Mutating a nanobody against a putative prophage integrase

The target was the putative integrase of prophage CP-933C from Xenorhabdus bovienii, possibly just one domain of it. The site combined a beta strand, neighboring helices and adjoining loops, with hydrophobic side chains lying among polar and basic ones.

Target sequence: MAAELNKLSDKKLKALHGKERNVIEFFADGAGLSAKASKVGGISWVFTYRLDGKKLNRLTIGRYPDMPLKQARETRDKCRNWLSSGKDPKLQFNLAMQESLKPVTVKDSIEYWVMYSIR

Starting nanobody (VHH): QVQLQESGGGLVQAGGSLRLSCAASGSSLSNYAMGWYRQAPGKEREFVAGIVFDEDTFYADSVKGRFTISRDNDTVYLQMNSLKPEDTAVYYCAAIDVGTILSGSSFAYWGQGTQVTVSS

Predicted structure:
């Protein structure tokens, strides 16, 4: 059961990173998460899913190594929680990009005011 | 610490084009979503366009078909065609950490803005 999840390892990702190839390749981790290896050796994290069981959708959620494997898996699990609630993960990203940014803590409010005030 | 610098603004006649650029310094933006926002005098800041890495793009309805966001490493661009007087605003670049988007936090880095003025 767990063998169909978490198929990737840091060792495998290090071996893939920076390696040129003739075609783009996808290396599955499970539950919709894959490492997409570009022709020039870049690695991006891709979440692949179906909405309503129909069209295949793909969402890039981060890049290795700046987003490590653990964080990529957490992001995949968040996306799957959205799917289980009937929410499209790509639409959730779009909605977040369209919303005005607001502080969620006192620290965030101070940083926002400093940025805004130096204009 | 990420610092963003917009450029490419200016005065243009209606129907014309401009290309805005946003250059990052201080840190790599490889795990950031990038966006363009604008604010006209007396109005709230509004989303214009966003790009998640180099694949997923999003646009406000008011600019679809006219504006194109693109990205080359740590530089993001906004190609603005068929400009209208209604597009007059200060345009801001933003870098939004992917974790911020996914956690519901509203933390982002903002540029200082570049003025776009479209005359009739």
């Amino acid at each position: 059961m767990a063998a169909e999840l978490n198929k990737l390892s840091d060792k495998k990702l290090k071996a893939l990173h920076g390696k040129e190839r003739n075609v783009i390749e996808f290396f599955a981790d499970g539950a919709g998460l894959s490492a997409k290896a570009s022709k020039v050796g870049g690695i991006s994290w891709v979440f692949t899913y179906r909405l309503d069981g129909k069209k295949l959708n793909r969402l890039t959620i981060g890049r290795y190594p700046d987003m490590p494997l653990k964080q990529a898996r957490e992001t995949r699990d968040k996306c799957r929680n959205w799917l289980s609630s009937g929410k499209d993960p790509k639409l959730q990203f779009n909605l977040a990009m369209q919303e005005s940014l607001k502080p969620v803590t006192v620290k965030d409010s101070i940083e926002y005011w400093v940025m805004y005030s130096i204009r | 610490q990420v610092q963003l610098q917009e450029s490419g603004g200016g005065l243009v006649q209606a129907g014309g084009s401009l290309r805005l650029s946003c250059a990052a310094s201080g840190s790599s933006l490889s795990n950031y979503a990038m966006g363009w926002y604008r604010q006209a005098p007396g109005k709230e800041r509004e989303f214009v366009a966003g790009i998640v890495f180099d694949e997923d793009t999003f646009y406000a309805d008011s600019v679809k078909g006219r504006f194109t966001i693109s990205r080359d490493n740590d530089t993001v661009y906004l190609q603005m065609n068929s400009l209208k007087p209604e597009d007059t605003a200060v345009y801001y670049c933003a870098a939004i950490d992917v974790g911020t988007i996914l956690s519901g936090s509203s933390f982002a880095y903002w540029g200082q803005g570049t003025q776009v003025t479209v005359s009739s």

Every structure and outcome here was a prediction, with no measured affinity behind it. Numbering runs sequentially along each chain, without an antibody scheme, and residues belong to the nanobody unless identified as the target's.

In the starting model, CDR2 lay against the target's strand at T60 to R63, while CDR3 covered the target's helical residues W82, F93, A96 and M97. Framework Y37 hydrogen-bonded to the backbone of target M97. A script chose the mutations and applied them to the incumbent, meaning the best design so far.

1. I101L, in CDR3, was predicted to be harmless but no improvement. Isoleucine had rested on target F93 and A96, whereas leucine met target A96 and M97. Moving the side chain's branch point apparently traded one hydrophobic contact for a comparable one on the same helix. The starting design remained the incumbent.

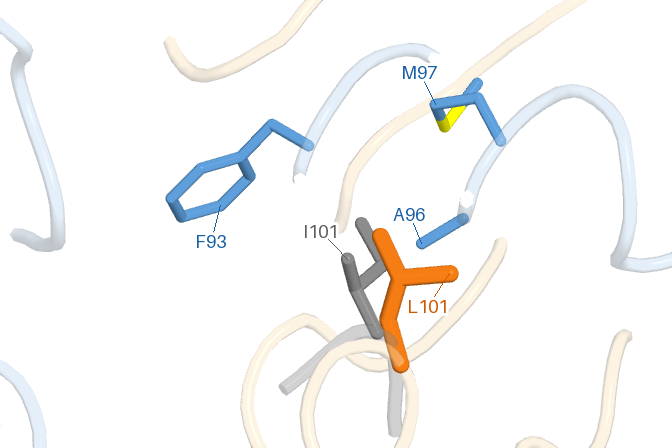
I101L beside target F93, A96 and M97, with the old side chain in gray, the new one in orange and target residues in blue. In every panel, a dashed line is a polar contact in that particular model; the text goes by what most predictions agree on, which may be fewer bonds.

2. I101S+S105N+Y109P, all in CDR3, underperformed the incumbent in silico. I101 had covered target F93 and A96, S105 had grazed target D108, and Y109 had lacked a steady partner. The variant could not be placed with confidence, so its contacts were unknown. Losing hydrophobic surface at 101 or constraining the backbone with proline could each have contributed.

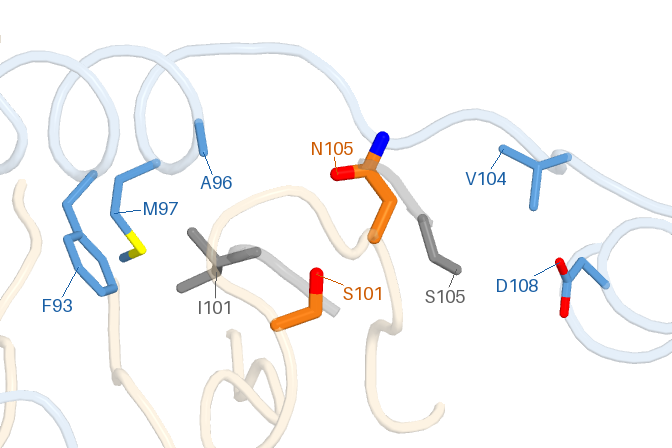
I101S and S105N laid onto the earlier pose, with target F93, A96, M97, V104 and D108.

3. D54I+D56L+T100R outperformed the incumbent in silico by a wide margin. In CDR2, D54 had formed a salt bridge with target R63, and D56 had paired with target K90 and hydrogen-bonded to the target's T60 backbone. In a shifted pose, I54 lay against target T60, G62 and R63, and L56 against target L59, K90 and F93. Nearby, V52 gained target M97, F53 exchanged target T60 for T75, and F58 gained target F93, although CDR1 lost some contacts. This surface seemed to suit nonpolar packing better than charge pairing, plausibly because lysine and arginine have hydrocarbon stems and carboxylates are costly to strip of water. CDR3 position 100 had no steady contact before or after, but no mutation was tested alone. All three were carried forward in the new incumbent.

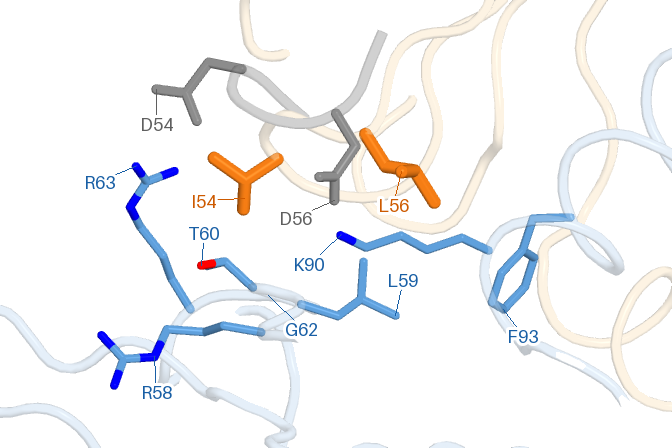
D54I and D56L with target L59, T60, G62, R63, K90 and F93.

4. F107L, in CDR3, was computed to be unfavorable. The phenylalanine had leaned on target Y112, and leucine found no lasting partner. The pose shifted, removing Y37's hydrogen bonds to target M97 and S100 and framework R45's contact with target L101. The aromatic pairing may have steadied this side of the interface, and new contacts elsewhere did not compensate.

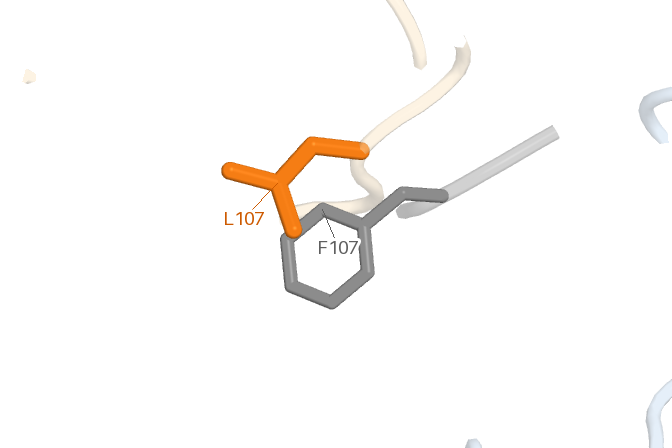
F107L with the old binder laid onto the new pose and no target residue near enough to draw.

5. I101L, now made on the triple mutant, was inferior by the score. As in design 1, the side chain kept target A96 and exchanged target F93 for M97. This time I96 also lost target M97, while A33 gained it. These small changes did not clearly explain the decline, but the same mutation evidently fared differently on a different background.

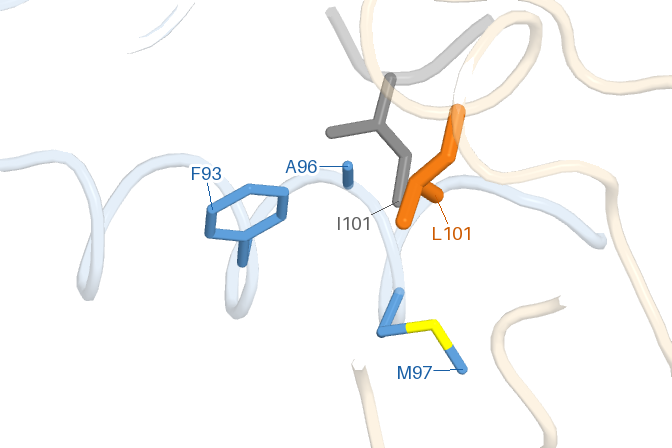
I101L next to target F93, A96 and M97.

6. F53L+A108G+Y109L was predicted to be very harmful. In CDR2, F53 had spanned the target's strand and helices at I61, T75 and F93, whereas leucine reached only target T60 and G62. In CDR3, A108 had brushed target S100, and glycine instead made a backbone hydrogen bond to target S117. Position 109 moved its faint contact from target Y112 to W113. With the whole pose different, the new bond was probably a by-product of relocation.

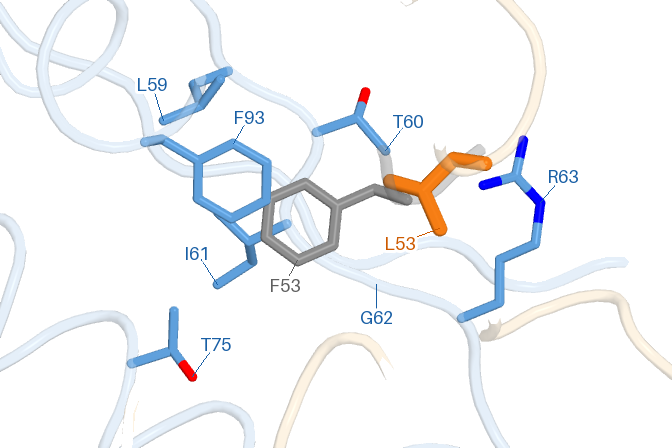
F53L with the target's L59 to R63 strand, T75 and F93.

7. G35R+F53H+F58M underperformed severely in silico. G35 in CDR1 had sat at the edge of target M97, F53 against target I61, T75 and F93, and F58 against target K90, F93 and N94. No reliable pose emerged. Possible causes included a long, charged arginine where there had been no side chain, a more polar ring at 53 and the missing ring at 58.

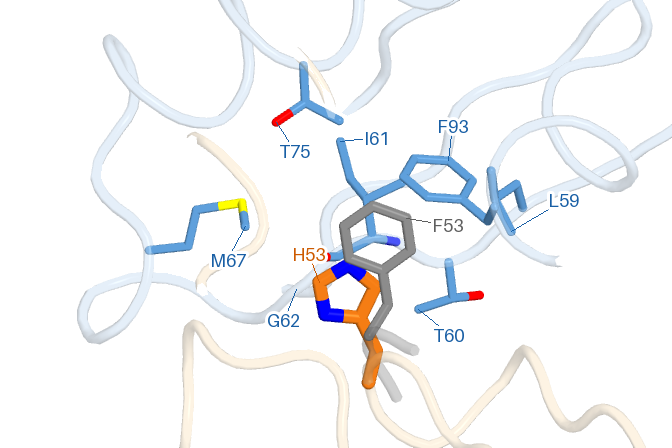
F53H laid onto the earlier pose, with target residues including I61, T75 and F93.

8. N31L+V52Y+F58H was far inferior by the score. In CDR1, leucine could not keep N31's hydrogen bond to target Q71 and only skimmed target D66 and Q71. Y52 retained valine's contacts with target F93 and M97 and added a hydrogen bond to target N94. H58 also bonded to that asparagine but lost target K90 and F93. The pose shifted, and Y37 and R45 lost the same contacts as in design 4. The added hydrogen bonds apparently did not repay these losses.

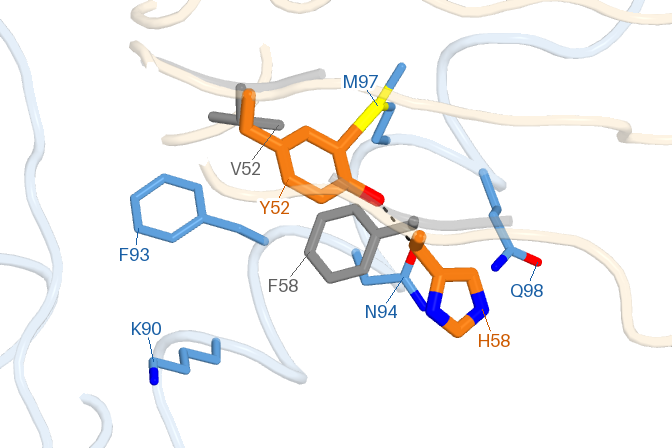
V52Y and F58H with target K90, F93, N94, M97 and Q98.

9. A33F+L102W+F107I was computed to be strongly unfavorable. A33 in CDR1 had scarcely reached target M97, and phenylalanine engaged both target F93 and M97. In CDR3, W102 kept leucine's packing against target T75, K78, W82 and F93 but lost the backbone hydrogen bond to that lysine. I107 gave up target Y112. The pose shifted, perhaps because the larger rings crowded the interface, though the change at 107 could also have been responsible.

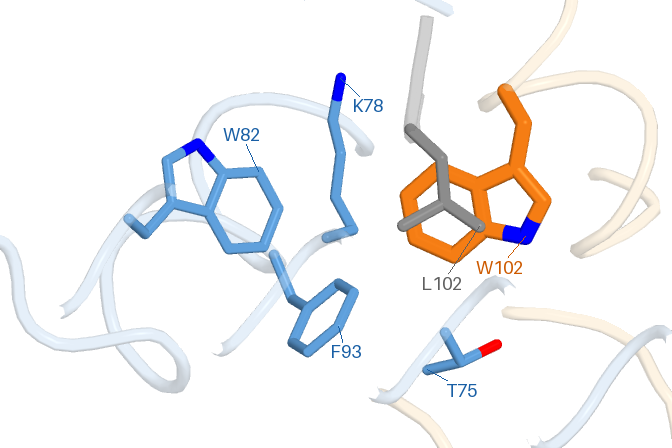
L102W among target T75, K78, W82 and F93.

10. F58Y+S106F+Y109H underperformed in silico. The nanobody adopted a different pose, in which position 58 left target K90, F93 and N94 for target Q98 and L101. In CDR3, S106 had rested on target E99, while phenylalanine only brushed target S100. H109 lost tyrosine's marginal contact with target Y112. With both loops altered, the rearrangement could not be pinned on the added hydroxyl at 58.

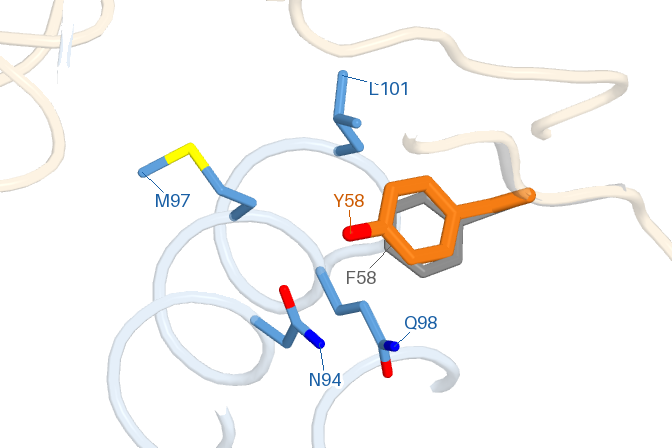
F58Y with target N94, M97, Q98 and L101, the old binder laid onto the new pose.

11. G35L was predicted to be harmful. Leucine packed against target M97, which glycine had hardly touched, but the pose shifted. Y37 lost its hydrogen bonds to target M97 and S100, and R45 lost target L101. This single mutation suggested that the space over glycine let the target approach the framework, so filling it cost more than it gained.

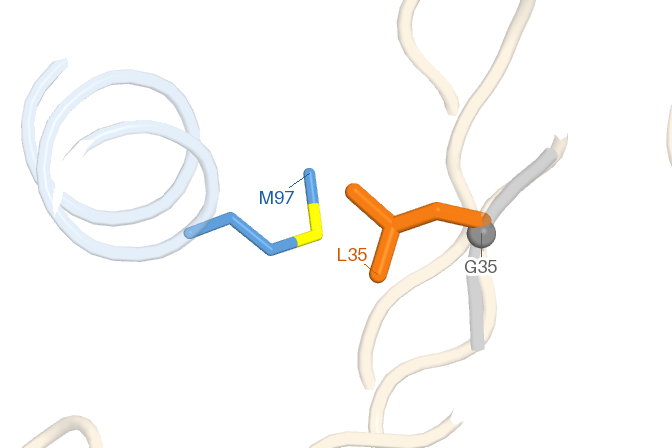
G35L beside target M97.

12. F53L on its own was inferior by the score. Leucine kept target I61 and picked up target T60, but lost the helical target residues T75 and F93. The pose shifted, with the same Y37 and R45 losses as in design 11. Hydrophobicity alone seemed insufficient here, and the phenyl ring's reach probably let it hold strand and helices together.

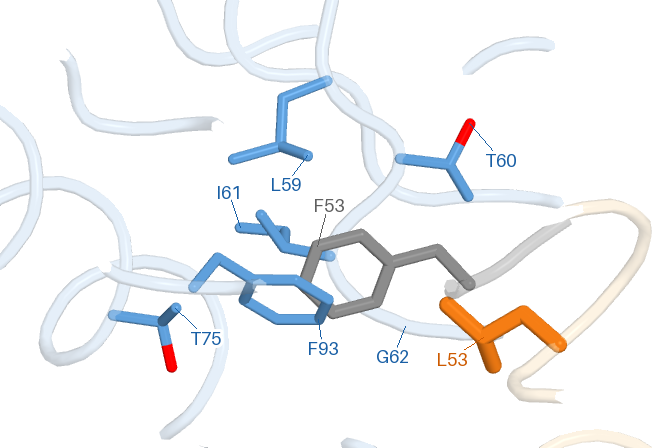
F53L with target T60, I61, T75 and F93 and neighboring strand residues.

13. G35V+F53L+F107V was computed to be unfavorable. V35 packed against target M97 and L101, going beyond glycine's light touch. L53 held target I61 and F93 but not T75, and V107 lost target Y112. The pose shifted and those Y37 and R45 contacts disappeared again, echoing the single mutations at all three positions without showing which mattered most.

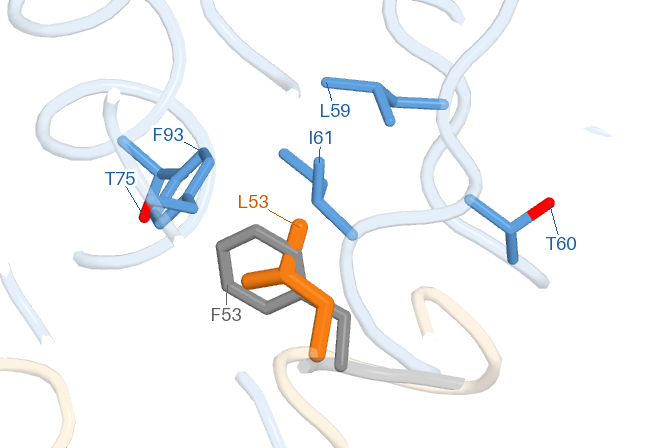
F53L near target L59, T60, I61, T75 and F93.

14. F53I+E55N+L56Y, all in CDR2, greatly underperformed in silico. I53 retained target I61 and F93 but missed target T75, and N55 offered nothing in place of E55's hydrogen bond to target T60. In a different pose, Y56 bonded to target Q98, away from leucine's patch on target L59, K90 and F93. Tyrosine may have been too large or polar for that patch, although its effect was not isolated.

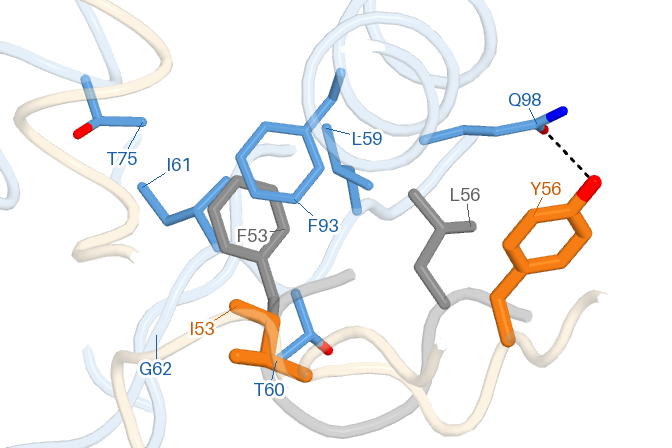
F53I and L56Y with target residues including L59, I61, T75, F93 and Q98.

15. F53L+I54M+A108E was predicted to be highly harmful. L53 touched only the target's strand, at T60, I61 and G62. M54 kept none of isoleucine's packing on target T60, G62 and R63, and E108 lost alanine's slight contact with target S100. The shifted pose gave CDR1 new hydrogen bonds, but these apparently could not offset the loosening of adjacent CDR2 residues.

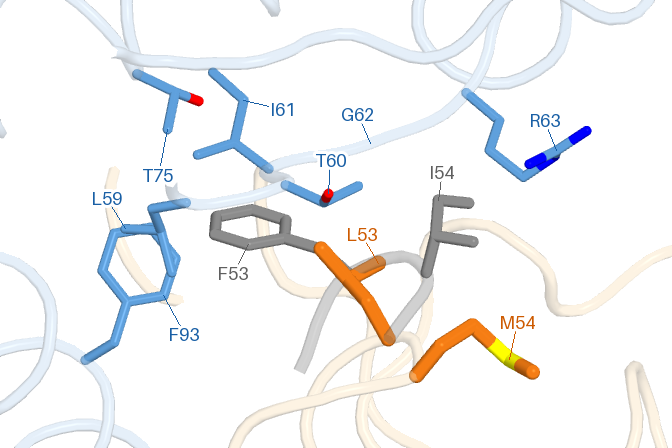
F53L and I54M along target L59 to R63, with target T75 and F93.

16. A33I+E55Q+F107Y was much inferior by the score. I33 reached target F93 and M97, where alanine had only grazed the methionine. Q55 lost the hydrogen bond to target T60, while Y107 preserved the contact with target Y112. Both L56 and F58 lost target F93, and L102 lost its backbone bond to target K78. As in design 9, bulk at 33 may have displaced other contacts, but it was never tested alone.

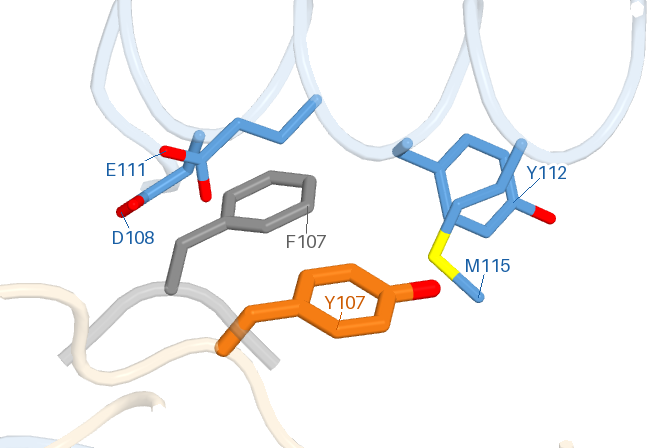
F107Y with target D108, E111, Y112 and M115.

17. L102E was superior by the score. Leucine had nestled among target T75, K78, W82 and F93, whereas glutamate merely skimmed target A96. As the pose shifted, neighbors took over: I101 gained target W82 and a backbone hydrogen bond to target K78, and V98 gained target F93. Y37's bond to target S100 was lost, as were R45's contact with target L101 and F58's with target K90. Glutamate's own contacts did not explain the gain, though its preference for water may have encouraged a better CDR3 arrangement. This design became the incumbent.

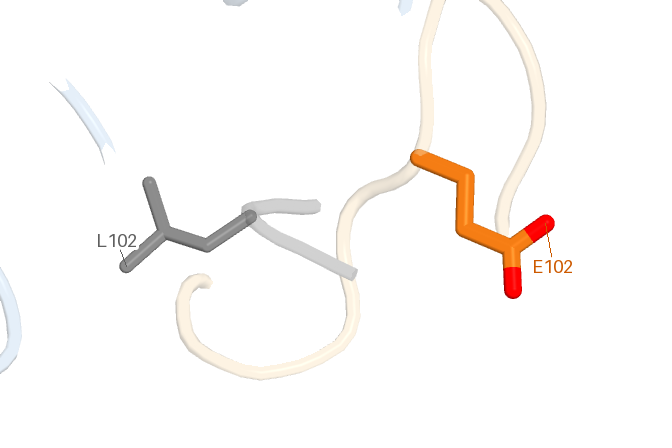
L102E with the old binder laid onto the new pose and no target residue within drawing distance.

The best design overall was design 17, carrying D54I+D56L+T100R+L102E. It far outperformed the start in silico, and its interface was predicted with confidence.

Final nanobody: QVQLQESGGGLVQAGGSLRLSCAASGSSLSNYAMGWYRQAPGKEREFVAGIVFIELTFYADSVKGRFTISRDNDTVYLQMNSLKPEDTAVYYCAAIDVGRIESGSSFAYWGQGTQVTVSS

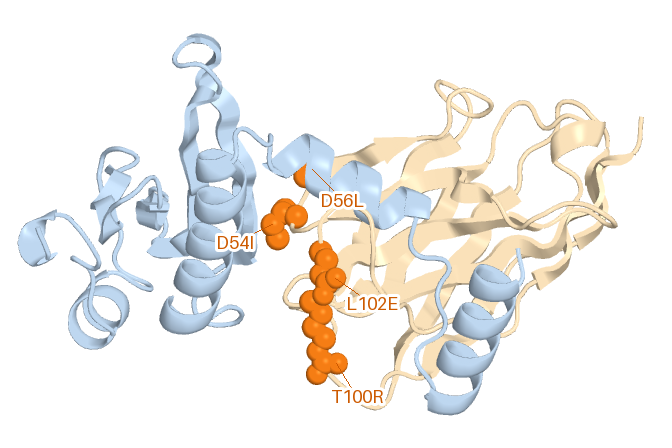
The final complex, with the target in pale blue, the binder in pale orange and side chains that differ from the start as orange spheres.

For this target, the predictions favored a hydrophobic CDR2 spanning the strand and the helix bearing target F93 and M97. That meant phenylalanine at 53, aliphatic side chains at 54 and 56 (supported only jointly, alongside T100R), and V52 and F58 beside them. In CDR3, they favored I96, V98 and I101 against that helix, backbone hydrogen bonds from G99 and I101 to target K78, glutamate over leucine at 102, and phenylalanine at 107, which ended up against target K102. Polar support came from N31 bonding to target Q71, S103 to target K87 and Q92, and Y37 to the target's M97 backbone.

The predictions argued against replacing G35 with something larger, swapping F53 or F107 for aliphatic residues and, less certainly, adding bulk at 33. Extra local contact was not favored when it came at the cost of Y37's hold on the target's backbone.